# Replacements in a minibinder against a PilZ domain-containing protein

The target is a PilZ domain-containing protein from Gammaproteobacteria.

Target sequence: MYPEQKVENRYFPRIRLSMKVDLIRRGQNIGSAVTQDLSLGGMALELEKPNLIPNDIVLLEVWIHGVVQTLRGFVIYTVKNKSGIMLIGMSKEATRAYFNFLRDMNIPLRMVLDKASH

Starting binder: SPNSPFGLSPEQQAAIKKLFSAGDKYKDGEISLKEFLEVAKKQAKKIGPRDVARMGPLRELIKAIDAGESKATIEEKAKNFVDWINP

Modelled complex:
């Protein structure tokens, strides 16, 4: 029997998926980025312009199944136009939508959990 | 994708998450100012003075607490911190 933390780490690795992210600060779109990879706890972003620095906090708008979800990000690092983001939670709705999205994109995990194949 | 250490240790990252969670609860009225300040002080020690100094609103809040400034001043700094984490 494994601790819950070890199960989470095993089933939610970083996945390589490119998706557009809009960067929001004080209610304004300050630019966009494209994800290089995603995990339950973070994103690697390629920024349209290098407008994030370490310890910045930014809202990240992502489209999941046609619905915009807002996540809160803490900037861990920025090198040129690339930033590493730690996700620090948002509403229950956004958190659940993001979790379900990652689960659906992780085909091995989805197949195990759903016990379905197409 | 890069496996960067992110410039923050796992302990520091956990402290930041706990601090932000407490800030959210304080904003929502779930914990008192006193309860929030206790968390902020504890987690700021784990984050460390160099990284706290790079987080302006946190630095000013901790500075006010350590200086024993008035409750009104500390509450203003706590509000500034809450505004900062909810950009």
């Amino acid at each position: 029997m494994y601790p819950e933390q070890k199960v989470e780490n095993r089933y939610f690795p970083r996945i390589r998926l490119s998706m557009k992210v809009d960067l929001i600060r004080r209610g304004q779109n300050i630019g966009s980025a494209v994800t290089q990879d995603l995990s339950l706890g973070g994103m690697a972003l390629e920024l349209e312009k290098p407008n994030l620095i370490p310890n910045d906090i930014v809202l990240l708008e992502v489209w999941i199944h046609g619905v915009v979800q807002t996540l809160r990000g803490f900037v861990i690092y920025t090198v040129k136009n690339k930033s590493g983001i730690m996700l620090i939670g948002m509403s229950k709705e956004a958190t659940r939508a993001y979790f379900n999205f990652l689960r659906d994109m992780n085909i091995p995990l989805r197949m195990v959990l759903d016990k379905a194949s197409h | 994708s890069p496996n960067s250490p992110f410039g923050l240790s796992p302990e520091q990252q956990a402290a930041i998450k706990k601090l932000f969670s407490a800030g959210d609860k304080y904003k929502d009225g779930e914990i008192s100012l006193k309860e929030f300040l206790e968390v902020a002080k504890k987690q700021a020690k784990k984050i460390g003075p160099r990284d706290v100094a790079r987080m302006g609103p946190l630095r000013e809040l901790i500075k006010a607490i350590d200086a024993g400034e008035s409750k009104a001043t500390i509450e203003e700094k706590a509000k500034n911190f809450v505004d900062w984490i909810n950009p």

All structures and binding outcomes described here are computed predictions, not measurements.

## P2A, N3D and L8W

Problem: How do P2A, N3D and L8W, in the binder's opening loop, compare with the starting design?

Solution: The calculation favors this candidate, which becomes the incumbent, the design to build on. Binder Leu8 touches target Phe74, while the larger Trp8 also reaches Met86. The pose shifts, widening binder Phe6's contacts but costing some at Ile16 and Lys17. Binder positions 2 and 3 make no lasting contact, so tryptophan is the likeliest contributor, though it is not isolated.

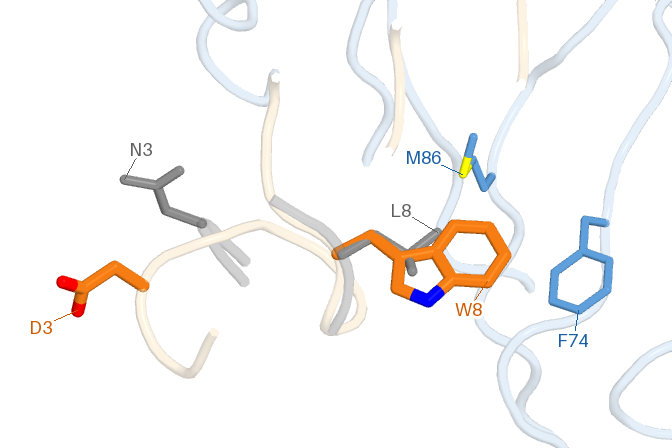
L8W and N3D with target Phe74 and Met86, the old binder overlaid on the new pose (old side chains gray, new orange, target residues blue). These views use one predicted model apiece and draw its polar contacts as dashes; the description keeps to bonds found in a majority of the models.

## D24G and R54A

Problem: What follows from D24G in helix 1 and R54A in helix 3?

Solution: The pair is strongly disfavored, and the incumbent stays. Binder Asp24 forms a salt bridge with target Arg72, and binder Arg54 hydrogen-bonds to target Asn55 and the Ile76 backbone. Glycine and alanine cannot supply these side-chain bonds, which may explain why no reliable pose emerges.

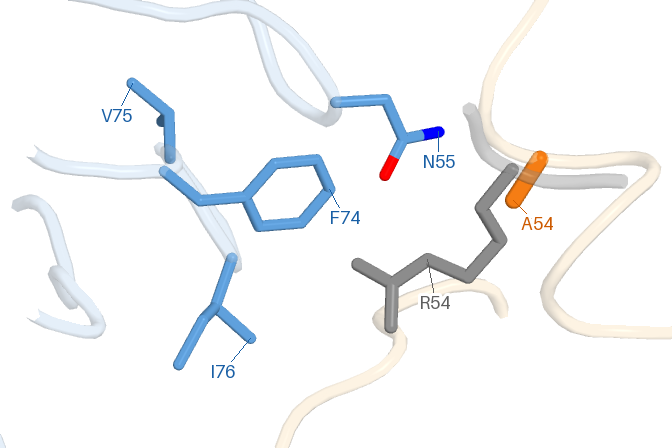
R54A with target Asn55, Phe74, Val75 and Ile76.

## P10R and I85V

Problem: How does P10R in helix 1 fare with I85V in helix 5?

Solution: The calculation strongly disfavors them. Arg10 loses proline's contact with target Tyr11, while Val85 keeps the backbone hydrogen bond to target Arg72. Binder Phe6 sheds contacts as the pose moves, so part of the cost may be indirect.

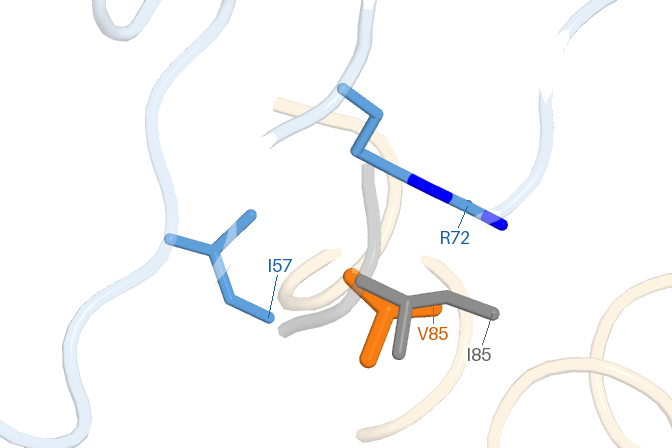
I85V with target Ile57 and Arg72.

## F6L and F20R

Problem: What happens with F6L in the opening loop and F20R in helix 1?

Solution: This candidate is disfavored. Leu6 only grazes the target, giving up the ring's contacts around target Met43 and Ile76. Arg20 abandons target Ile57 and Ile88 and brings a positive charge beside target Arg72, whose salt bridge to binder Asp24 disappears. Lost nonpolar contact and charge repulsion are both plausible causes.

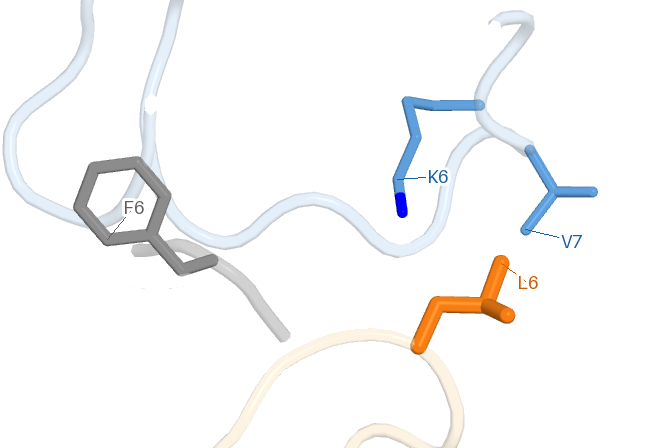
F6L with target Lys6 and Val7, the old binder overlaid on the new pose.

## D24E and R54Y

Problem: What do the helix replacements D24E and R54Y do?

Solution: They are heavily disfavored by the calculation, which cannot place the binder confidently. Glutamate keeps the charge that pairs with target Arg72 but is longer. Tyrosine lacks the group arginine uses to bond with target Asn55 and Ile76. Either change could be responsible.

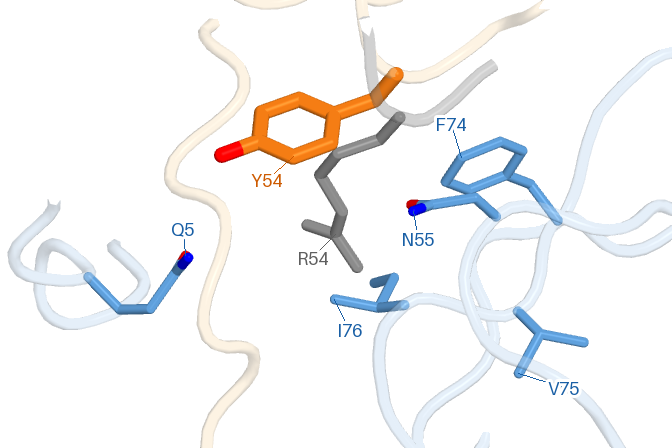
R54Y with target Asn55, Phe74, Val75 and Ile76.

## I16F and P87Y

Problem: How do I16F in helix 1 and P87Y at the binder's tail fare?

Solution: The candidate is strongly disfavored and has no dependable pose. In the incumbent, Ile16 lies against target Met86 and Ile88, and Pro87 against target Ile57, Val58 and Leu59. Aromatic rings may be too bulky for one or both sites.

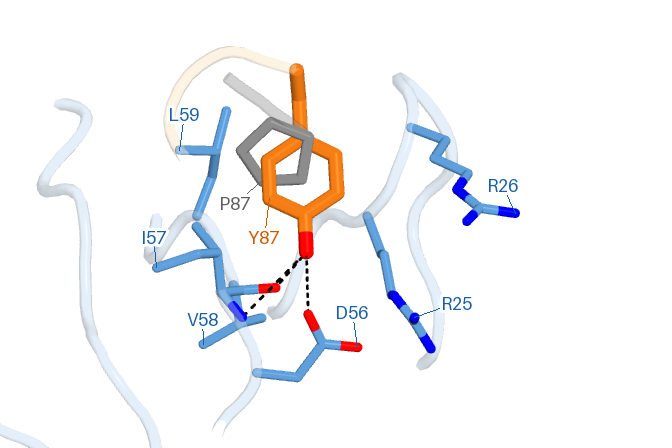
P87Y with target Arg25, Arg26 and Asp56 through Leu59.

## D24V and M55L

Problem: What results from D24V with M55L, in the loop after helix 3?

Solution: The calculation disfavors the pair by a wide margin, leaving the pose uncertain. Valine cannot form the salt bridge to target Arg72, and branched leucine may fit target Phe74 differently from flexible methionine. Each candidate replacing binder Asp24 has lacked a reliable pose, suggesting that aspartate matters, although it never changes alone.

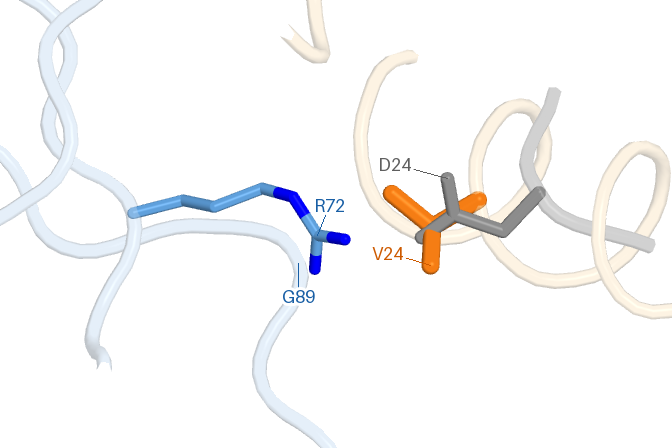
D24V with target Arg72 and Gly89.

## W8L, V52I and P87V

Problem: How does the reversal W8L fare alongside V52I in helix 3 and P87V?

Solution: This combination is disfavored. Leu8 meets target Ile76 instead of Phe74 and Met86, and binder position 52 still makes no lasting contact. Val87 keeps proline's partners and adds a backbone hydrogen bond with target Arg26. The outcome fits a useful role for tryptophan without proving it.

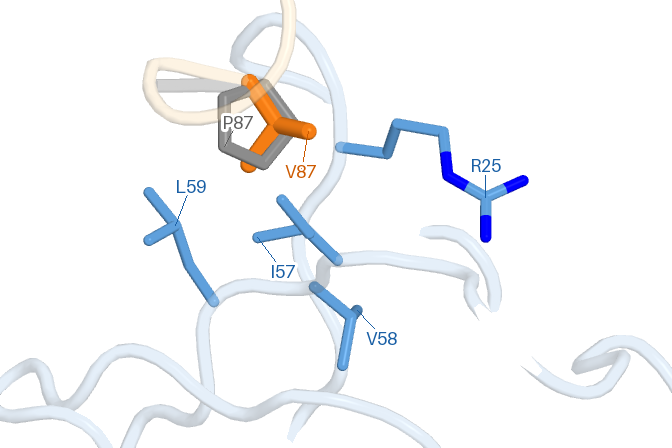
P87V with target Arg25, Ile57, Val58 and Leu59.

## D83N and W84Y

Problem: What is the effect of D83N and W84Y, neighbors in helix 5?

Solution: The pair is strongly favored by the calculation and joins the incumbent. Binder Trp84 hydrogen-bonds to target Asp56 and touches Ile57 and Phe74. Tyr84 stays against target Ile57 but bonds to the Asn55 backbone, while binder Arg54 gains contact with target Phe74. The smaller ring and its hydroxyl may suit this strand better, even though binder Phe6 loses contacts. Asn83 has no steady partner, but could contribute indirectly.

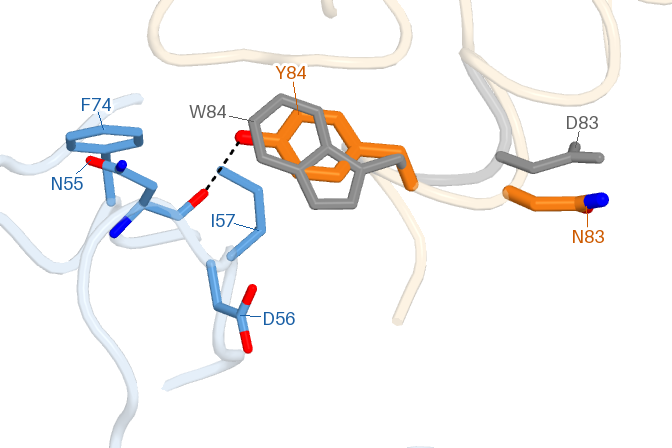
W84Y and D83N with target Asn55, Asp56, Ile57 and Phe74.

## M55Q and P87N

Problem: What happens when M55Q and P87N put amides into the binder's loops?

Solution: The calculation strongly disfavors the result. Gln55 loses methionine's contact with target Phe74. Asn87 only brushes target Arg26 and Leu59, whereas proline bonds to the Arg26 backbone and covers Ile57 through Leu59. Polar amides probably suit these nonpolar surfaces poorly.

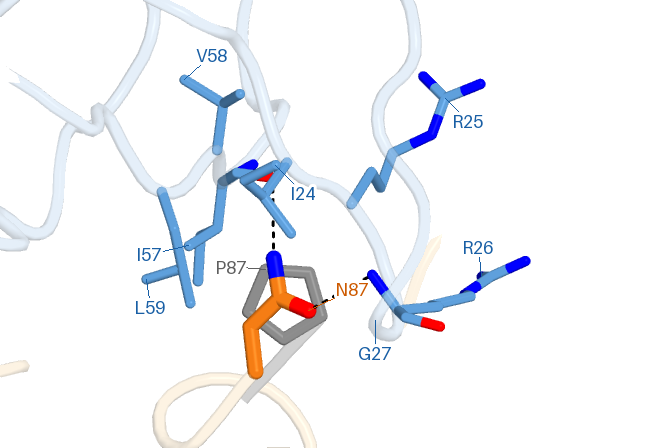
P87N with target Ile24 through Gly27 and Ile57 through Leu59.

## F6H, F20M and P87V

Problem: How do F6H, F20M and P87V compare with the incumbent?

Solution: Together they are heavily disfavored. His6 merely skims target Ile76 and Tyr77. Met20 retains target Ile88 but not Ile57 or Arg72, and Val87 lacks the backbone bond to target Arg26. Binder Arg54 also loses its hydrogen bond to target Asn55. Broad nonpolar rings may help hold the pose.

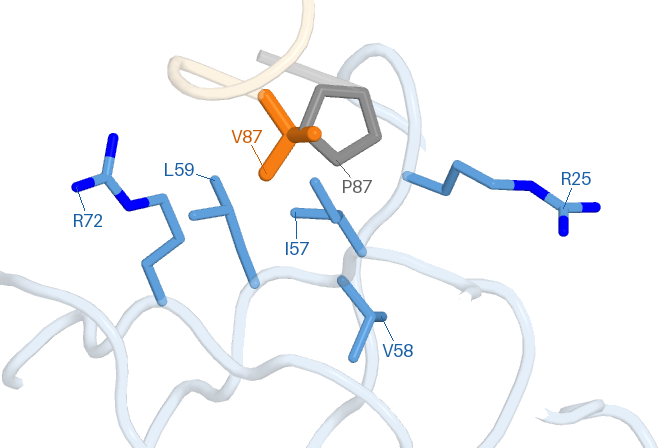
P87V with target Arg25, Ile57 through Leu59, and Arg72.

## S1P, G7A and M55A

Problem: What comes of the loop replacements S1P, G7A and M55A?

Solution: This candidate is strongly disfavored by the calculation. Pro1 finds target Ile53, and Ala7 grazes target Ile76 and Tyr77, but Ala55 no longer reaches target Phe74. Contacts with target Met86, Ile88 and Arg72 also drop away. As with M55Q, losing methionine's long nonpolar side chain is a possible cause.

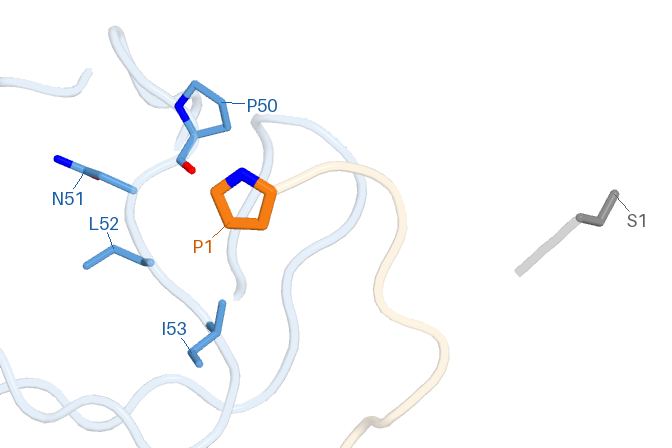
S1P with target Pro50 through Ile53, the old binder overlaid on the new pose.

## P10D and K17S

Problem: What do P10D and K17S do in helix 1?

Solution: The calculation is about indifferent, so the incumbent stays. Asp10 loses contact with target Tyr11, and Ser17 scarcely reaches target Ile88, where lysine rests. Neither original contact appears essential.

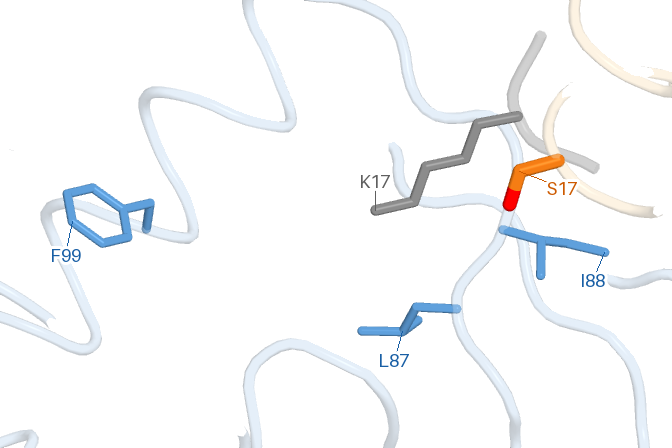
K17S with target Leu87, Ile88 and Phe99.

## G7D and P87V

Problem: How does G7D in the opening loop fare with P87V?

Solution: The pair is strongly disfavored. Asp7 gains a salt bridge with target Arg14, but Val87 retains only Ile57 among proline's target partners, and binder Asn86 loses its hydrogen bond to target Arg72. Loosening the tail may outweigh the new charge pair.

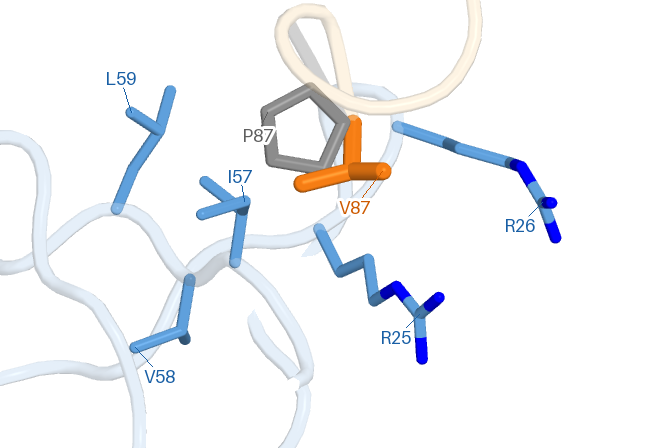
P87V with target Arg25, Arg26 and Ile57 through Leu59.

## P5N and K17Q

Problem: What follows from P5N in the opening loop and K17Q in helix 1?

Solution: The calculation favors this candidate, making it the incumbent. Gln17 keeps lysine's contact with target Ile88 and adds hydrogen bonds to the target backbone at Leu87 and Gly89. An amide can both donate and accept such bonds, a plausible reason for the gain. Asn5 has no lasting contact, though its effect cannot be separated.

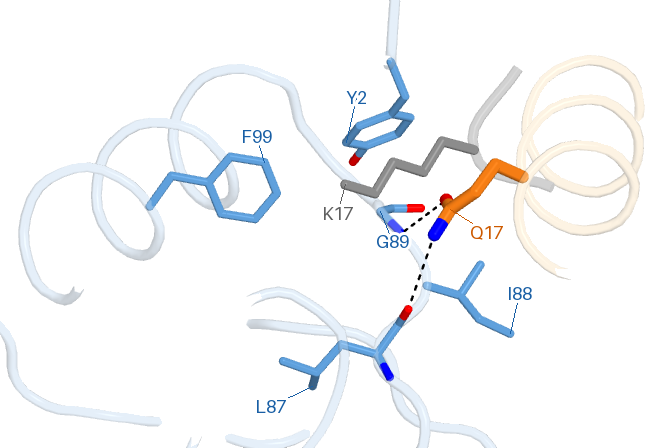
K17Q with target Tyr2, Leu87, Ile88, Gly89 and Phe99.

## G7F and P87V

Problem: What happens when the loops receive G7F and P87V?

Solution: The candidate is disfavored. Phe7 adds contact with target Ile76 and Met86, and Val87 keeps proline's partners, but binder Gln17 loses its bond to target Gly89. The contacts offer only a partial explanation; the distinctive backbone shapes of glycine and proline may matter too.

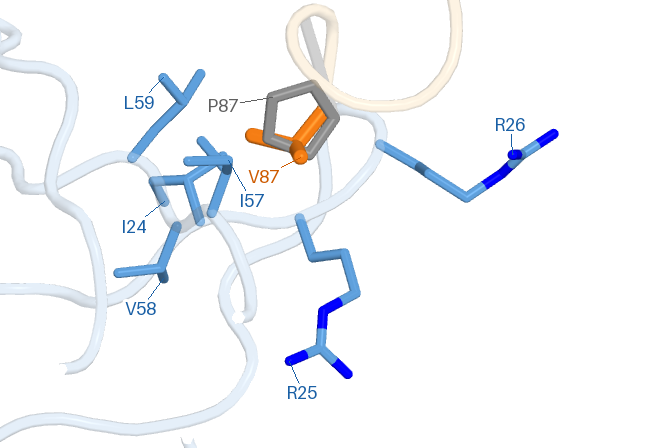
P87V with target Ile24 through Arg26 and Ile57 through Leu59.

## S1D, G7F and P87V

Problem: How does S1D, at the binder's first position, fare with G7F and P87V?

Solution: The calculation strongly disfavors the trio. Phe7 now lies against target Asn9 and Arg10, Val87 keeps proline's partners, and binder Gln17 loses target Ile88 and Gly89. Only S1D distinguishes this from the previous candidate. Asp1 has no steady target contact, so its apparent cost is probably indirect.

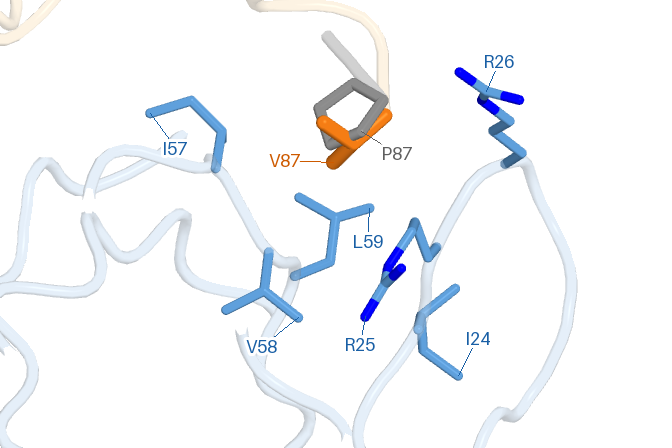
P87V beside target Ile24 through Arg26 and Ile57 through Leu59.

## The resulting design

The best design carries P2A, N3D, P5N, L8W, K17Q, D83N and W84Y. The calculation strongly favors it over the start and predicts its interface with confidence.

Final binder: SADSNFGWSPEQQAAIQKLFSAGDKYKDGEISLKEFLEVAKKQAKKIGPRDVARMGPLRELIKAIDAGESKATIEEKAKNFVNYINP

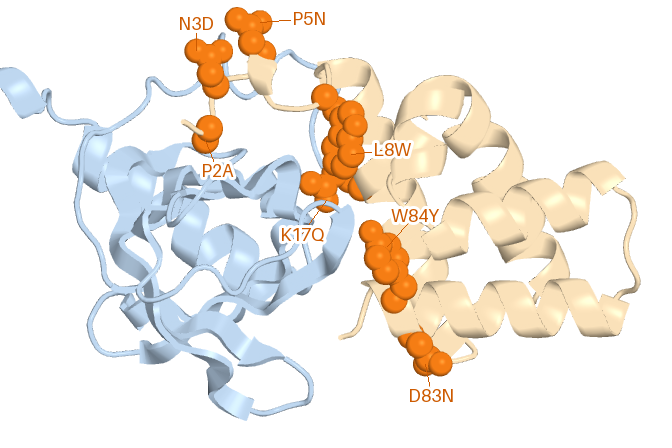
The final complex, with the target pale blue, the binder pale orange and side chains that differ from the start as orange spheres.

## What this target wants

The predictions favor nonpolar cover for the target's strands. Aromatic binder residues provide much of it: Phe6 on target Ile76 and Tyr77, Trp8 on target Phe74 and Met86, and Phe20 on target Ile57, Arg72 and Ile88. Binder Ile16, Met55 and Pro87 add nonaromatic contact with target Ile88, Phe74 and Ile57 through Leu59, respectively.

The favored polar residues have specific partners. Binder Asp24 pairs with target Arg72, and binder Arg54 bonds to target Asn55 and the Ile76 backbone. The binder's Gln17 amide and Tyr84 hydroxyl suit exposed target backbone, while its Ile85 backbone bonds to target Arg72.

The predictions disfavor candidates that replace binder Asp24, Arg54, Met55 or Pro87, give up its Phe6 and Phe20, or bring positive charge beside target Arg72. Candidates that replace binder Gly7 are also disfavored despite added contacts. Because replacements come in groups, these preferences for individual positions remain inferences.